# Reading a minibinder's interface with an AraC-type sugar-binding domain

The target is an AraC-type arabinose-binding/dimerisation domain-containing protein, possibly just one domain of it.

Target sequence: MRWDELRGSREDRPTLMIKKLIRFLGCVVQIHKFAAADREGCFHTHPAWALRVVLWGGYVEETGCGRWRVWFPGRIGIVRPSYEHRIAGLMNGKSSWSLWVRGPKVAPIKLRGY

The starting design is a 69-residue minibinder: AFLREFDRFQRRAEEWMNRQMKKAAKKTSGDGSPELKRRVMEEPIKVIPEEFKKFIRKARRSLLRELFA

A model of the two together, with the target as the first chain:
């Protein structure tokens, strides 16, 4: 499978892999594979509003304000562009797969601690 | 009903995780929860109580049953 984007807070491997499936009306439907946790202290925001759906694996995230959230497969959520977080851990220690429906880009991605 | 119950268990798991992080910080007189953070970074499923894992397995079974109904 070819990945369209690779992102990372780690030097040794990508933490997120993205495949773009469908484009319509300024939105993009994507598959997200989290392959590793982000480094401690490495937070990011998002370029757009998005809908996230965890499909397999699951993960724990840490928000920029220090709160911890747990994402089991089946959880659905909305992501605001200003939402700052990092993937703090993958449930099975290996990977987590999500469906990501991204809206039109309205903001730059801000990185902290990278 | 199922989605509401699933959301309730997700929120309870989050509350538990945040309580554990707060308790660990107290024990180390500050922001000292490196062991708990490391365990969460490595394999959170082993840190999360079995009751939450049992619910998730049950929820998967119910979803599969509905898809094949």
């Amino acid at each position: 499978m070819r990945w369209d984007e690779l992102r990372g807070s780690r030097e040794d491997r990508p933490t997120l892999m993205i495949k773009k499936l469908i484009r319509f009306l300024g939105c993009v439907v994507q598959i997200h594979k989290f392959a590793a946790a982000d480094r401690e202290g490495c937070f990011h925001t998002h370029p757009a509003w998005a809908l996230r759906v965890v499909l397999w694996g699951g993960y724990v995230e840490e928000t920029g304000c220090g709160r911890w959230r747990v994402w089991f497969p089946g959880r659905i959520g909305i992501v605001r562009p200003s939402y700052e977080h990092r993937i703090a851990g993958l449930m099975n220690g290996k990977s987590s797969w999500s469906l990501w429906v991204r809206g039109p880009k309205v903001a730059p991605i801000k990185l902290r601690g990278y | 009903a199922f989605l509401r119950e699933f959301d309730r268990f997700q929120r309870r798991a989050e509350e538990w995780m945040n309580r554990q992080m707060k308790k660990a910080a107290k024990k180390t007189s500050g922001d000292g929860s490196p062991e708990l953070k490391r365990r969460v970074m490595e394999e959170p499923i082993k840190v999360i109580p079995e009751e939450f894992k049992k619910f998730i397995r049950k929820a998967r079974r119910s979803l599969l049953r509905e898809l094949f109904a």

The site lies mostly on the target's strands, including V60, the stretch from G66 to W71, R75 and A88 to L90. Loops add E40, F72, P73 and M91. The binder meets this mix of greasy and charged side chains with two helices.

All structures and effects on binding here come from computation, not measurement. Each variant is built on the best design so far, called the template, and compared with it.

## P44->T

Binder P44, in helix 2, rests against target V60, G89, L90 and M91. What does threonine do in its place?

The change is predicted to improve binding and enters the template. T44 makes no steady target contact, but helix 1 adjusts: F6 and F9 pack on target F72, and Q10 trades its hydrogen bonds to the target backbone for one to R75. Binder V40 loses target V60. Proline strains a helix, so removing it may let the binder settle differently.

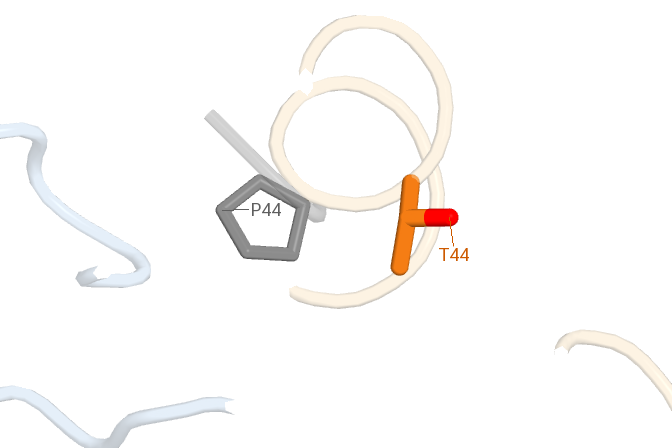
P44->T with the old binder laid onto the new pose, the old side chain gray and the new one orange; target residues, blue in these close-ups, are too distant to be drawn here. Only one of the repeated predictions is pictured each time, with dashes for its possible hydrogen bonds; the discussion ignores those that don't recur across predictions.

## F52->H

In helix 2, binder F52 packs on target F72 and P73. How does a smaller, more polar ring fare?

Predicted binding is weaker, so F52 stays. H52 has no steady target contact, binder A13 loses target F72, and Q10 loses its bond to target R75. This loop probably prefers a fully hydrophobic partner.

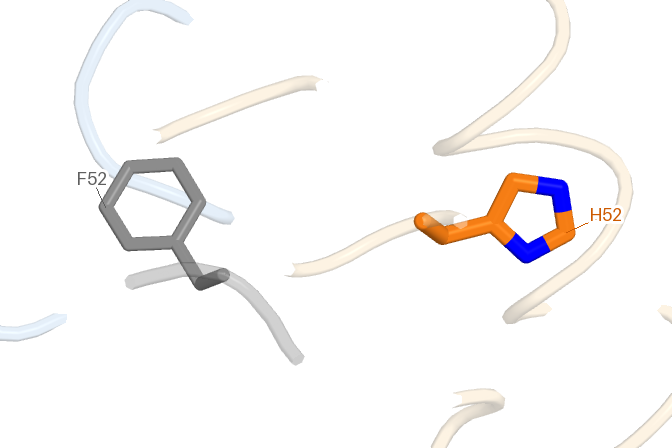
F52->H with the old binder laid onto the new pose and no target residue near enough to draw.

## K37->M

Binder K37, also in helix 2, forms salt bridges with target E40 and E62 and lies against W68. What happens with an uncharged chain of similar length?

The result is a large predicted loss, with no reliable bound structure, and the template keeps K37. Methionine could still cover tryptophan but cannot pair with glutamates, which suggests that the charge matters.

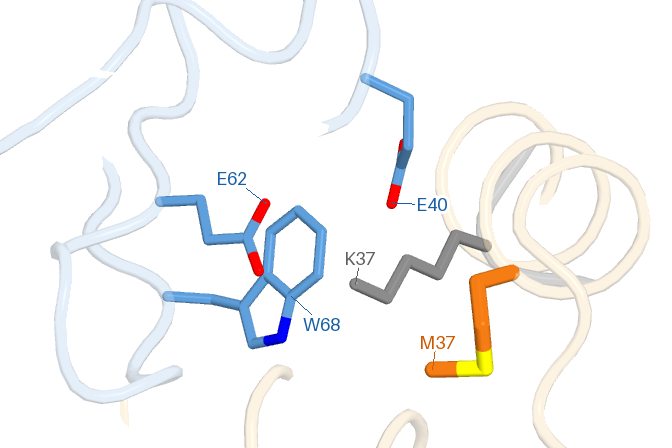
K37->M with target E40, E62 and W68.

## M21->R

Binder M21, in helix 1, packs on target W68. What comes of putting arginine here?

This change is computed to be favorable and is carried forward. R21 still packs on W68 and adds a hydrogen bond to the backbone of target G66, so it plausibly benefits from having both a greasy stem and a polar tip. Elsewhere, binder V40 gains target W68 and I45 gains V60 and G89, while the Q10 bond to target R75 and the M41 contact with target G89 disappear.

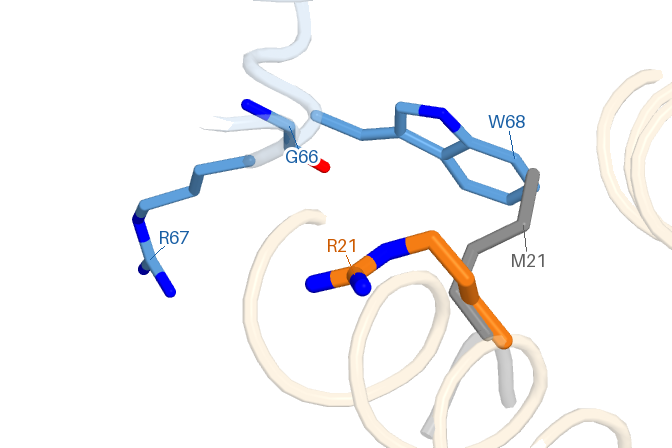
M21->R with target G66, R67 and W68.

## P34->W

Binder P34, in helix 2, only grazes target E40. Does a much larger side chain make a difference?

Predicted binding is about the same, and P34 remains. W34 does pack on E40, but binder K37 now sits near the like-charged target R86. The effects may cancel, or covering a glutamate may simply be worth little.

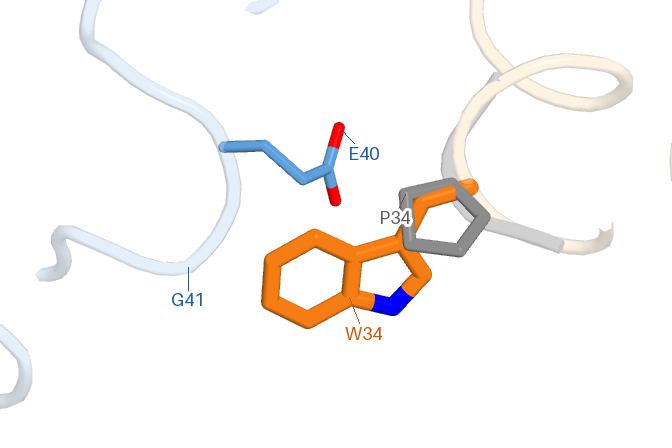
P34->W with target E40 and G41.

## E14->L

From helix 1, binder E14 packs on target R69 and V70, hydrogen-bonds to the V70 backbone and forms a salt bridge with R75. How does leucine compare?

It is predicted to impair binding severely, leaving the binder without a convincing placement. E14 stays. Leucine can make neither the hydrogen bond nor the salt bridge, and packing alone is probably a poor substitute among arginines.

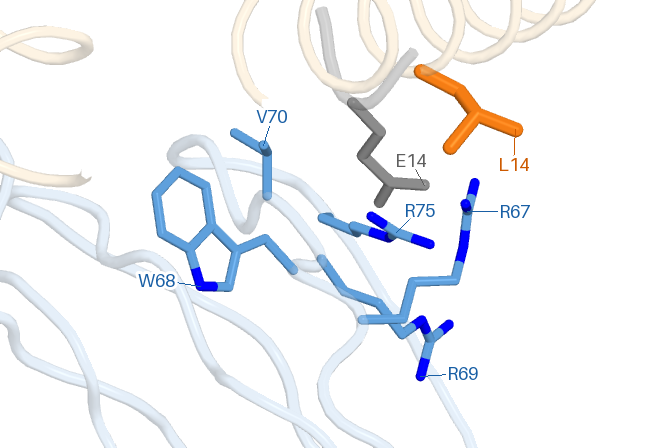
E14->L laid onto the earlier design's pose, with target R67, W68, R69, V70 and R75.

## F9->R

Binder F9, in helix 1, packs on target F72. What if it becomes arginine?

Predicted binding is much weaker, and the change is dropped. R9 hardly reaches F72. Binder Q10 gains a hydrogen bond to that residue's backbone, while K37 comes close to target R86. The likely cost is the lost packing between aromatic rings.

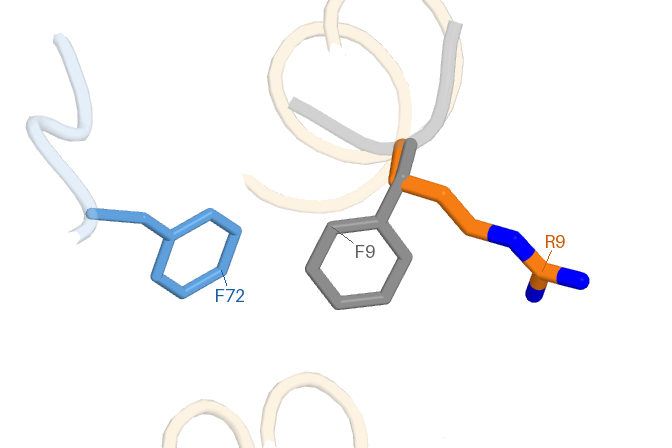
F9->R with target F72.

## M41->S

Binder M41 reaches from helix 2 to target V60, W68 and A88. What is the effect of a short, polar serine?

The change is computed to be strongly unfavorable, with no dependable pose, so M41 is kept. Serine presumably leaves this hydrophobic patch unfilled.

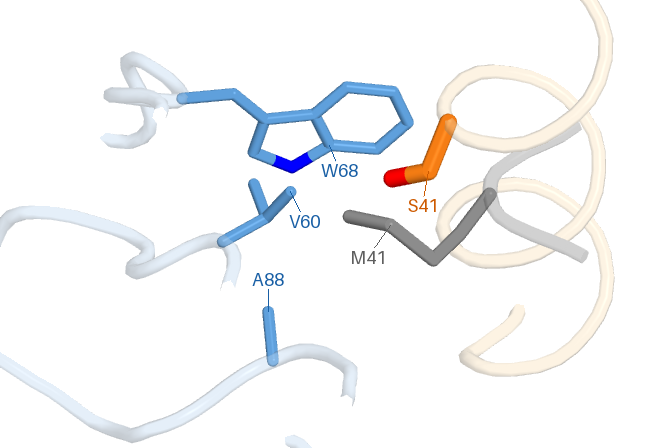
M41->S laid onto the earlier design's pose, with target V60, W68 and A88.

## I48->L and K58->E

Both positions are in the binder's helix 2. I48 packs on target V70, F72 and M91, while K58 has no lasting target contact. What do the changes do together?

They give a predicted gain, and both join the template. L48 touches the same residues as I48, E58 stays off the target, and binder K37 adds packing on target E40. Leucine might fit better, or the charge reversal might act indirectly, but neither change is tested alone.

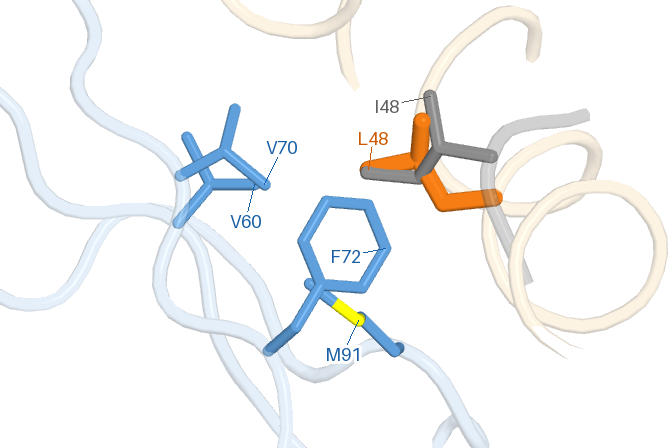
I48->L with target V60, V70, F72 and M91.

## M41->L

In this template, binder M41 touches target V60, W68, A88 and G89. How does a branched hydrophobic side chain do?

Predicted binding is essentially unchanged, and methionine stays. L41 retains all but G89, and binder K37 loses its packing on target E40. Set beside serine, this suggests that the position needs hydrophobic bulk more than an exact shape.

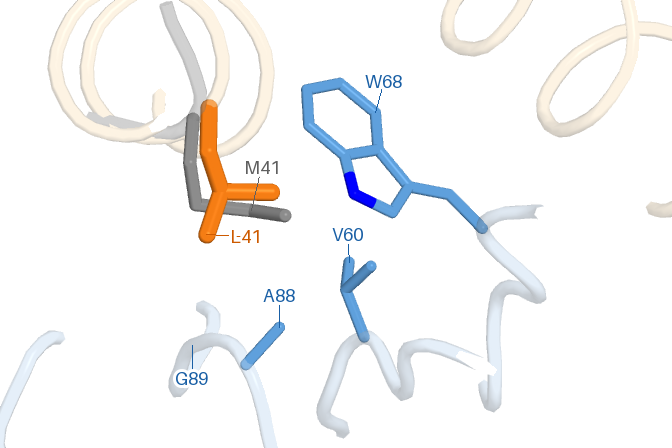
M41->L with target V60, W68, A88 and G89.

## Q10->Y and F52->R

Binder Q10, in helix 1, lies against target F72 and R75, and F52 against target F72 and P73. What happens when one position gains a ring and the other gives one up?

The pair brings a large predicted loss and is discarded. Y10 keeps the same partners, and R52 packs on F72 and hydrogen-bonds to the P73 backbone. However, binder F6 loses target F72 and G74, and A13 loses F72. The packing around this loop seems disturbed, though neither change can be blamed individually.

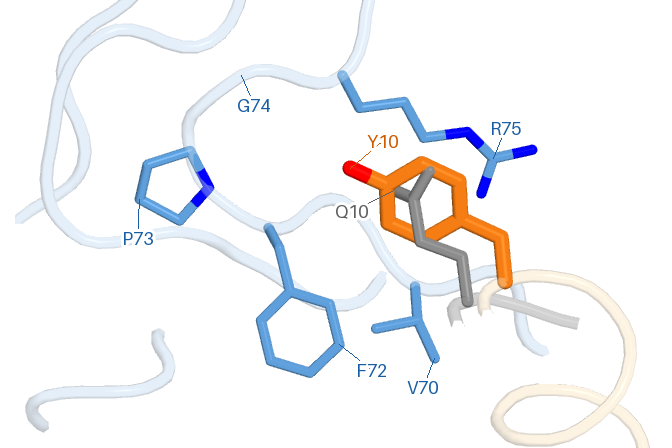
Q10->Y with target V70, F72, P73, G74 and R75.

## Q10->H

Binder Q10 still packs on target F72 and R75. What does histidine do on its own?

Predicted binding is stronger, and H10 enters the template. It keeps those contacts and hydrogen-bonds to the F72 backbone, while binder A13 gains target V70. A compact ring may hold its polar group in place better than flexible glutamine does.

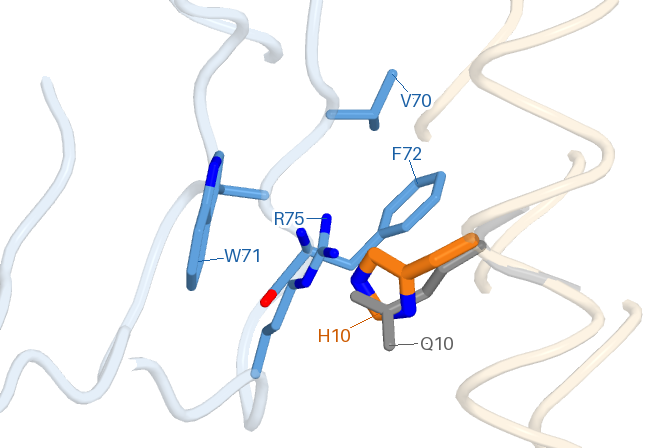
Q10->H with target V70, W71, F72 and R75.

## M41->L alongside H10

Binder M41 now packs on target V60, W68 and A88. Does leucine behave differently in the updated template?

The computed effect is again neutral, and M41 remains. L41 covers the same residues, so the two side chains appear interchangeable here.

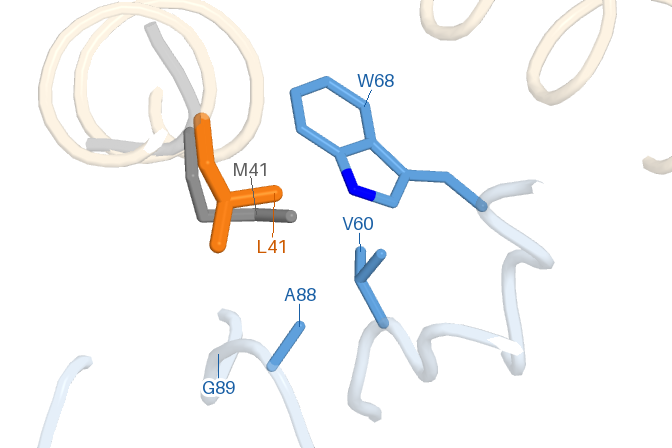
M41->L with target V60, W68, A88 and G89.

## M17->A and V40->G

Binder M17, in helix 1, packs on target V60 and W68, and binder V40, in helix 2, also meets W68. What follows from shrinking both?

Together they are predicted to impair binding, and neither is kept. A17 only brushes target W68 and V70, and G40 scarcely reaches W68. Binder F6 also loses target F72, and A13 loses V70. Reduced cover over W68 is a likely cause, and glycine may loosen the helix, but the contributions cannot be separated.

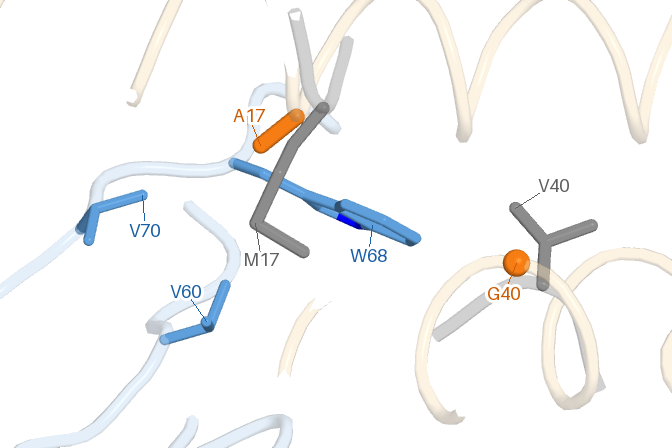
M17->A and V40->G with target V60, W68 and V70.

## A13->P

Binder A13 sits within helix 1, against target V70 and F72. How does proline fare here?

Predicted binding is far weaker, and no trustworthy complex emerges, so alanine stays. Proline lacks the backbone NH that a helix uses, and it probably distorts the segment carrying H10 and E14.

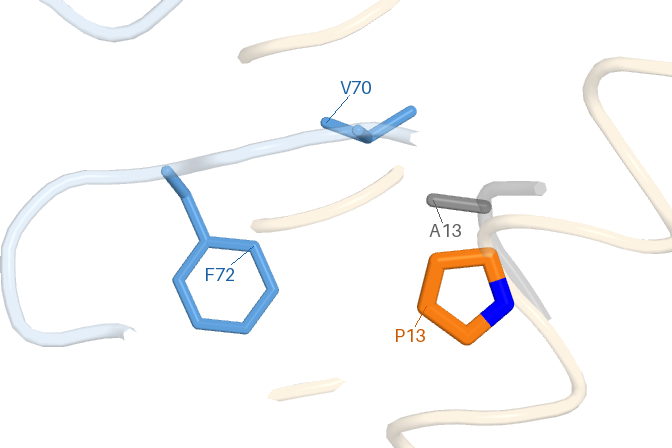
A13->P with target V70 and F72.

## M41->L and P49->V

In the binder's helix 2, M41 packs on target V60, W68 and A88, and P49 on target M91. What does this combination do?

It makes little difference to predicted binding, and the template stands. L41 keeps the same partners, while V49 adds target F72. Binder H10 gains target V70 and E14 a salt bridge with target R69, but F6 and A13 lose contacts and K37 nears target R86. These shifts may roughly balance.

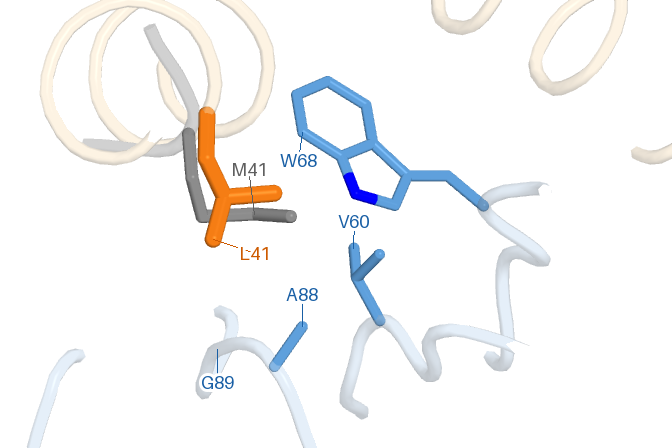
M41->L with target V60, W68, A88 and G89.

## The final design

The best design carries Q10->H, M21->R, P44->T, I48->L and K58->E: AFLREFDRFHRRAEEWMNRQRKKAAKKTSGDGSPELKRRVMEETIKVLPEEFKKFIREARRSLLRELFA

Its predicted binding is much stronger than the starting design's, and its interface is modelled with confidence. R21 still packs on target W68 in this structure, although its hydrogen bond to G66 is no longer seen.

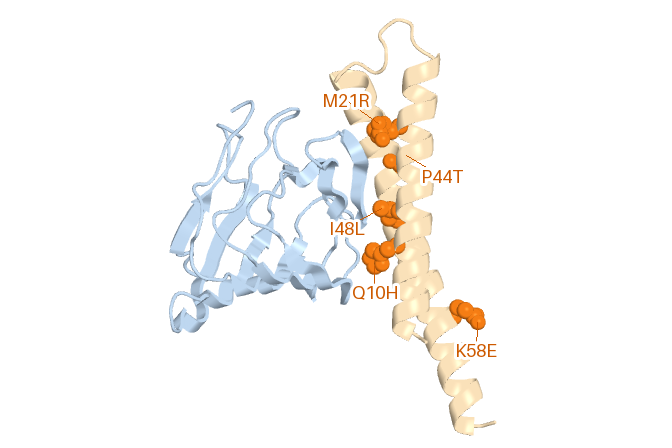
The whole final complex, with the target pale blue, the binder pale orange and side chains that differ from the start as orange spheres.

## What this target wants from a binder

The predictions favor hydrophobic cover over two neighboring patches. Around target V70, F72 and M91, that means phenylalanines at binder positions 9 and 52 and alanine at 13, supported by F6, I45 and L48. Around target V60 and W68, it means methionine or leucine at 41, with M17 and V40 alongside.

They also favor matched polar groups: glutamate at binder position 14 for target R67, R75 and the V70 backbone, and lysine at 37 for target E40 and E62. Histidine is preferred to glutamine at 10, where it bonds to the target's F72 backbone, and arginine to methionine at 21. Binder N18 adds a hydrogen bond to the target's W68 backbone, though it is never varied.

The models argue against removing the charge at 14 or 37, putting polar residues at 9, 41 or 52, and shrinking 17 and 40 together. Proline is disfavored at 13 and 44, whereas replacing P34 with tryptophan, or P49 with valine alongside L41, brings no predicted benefit.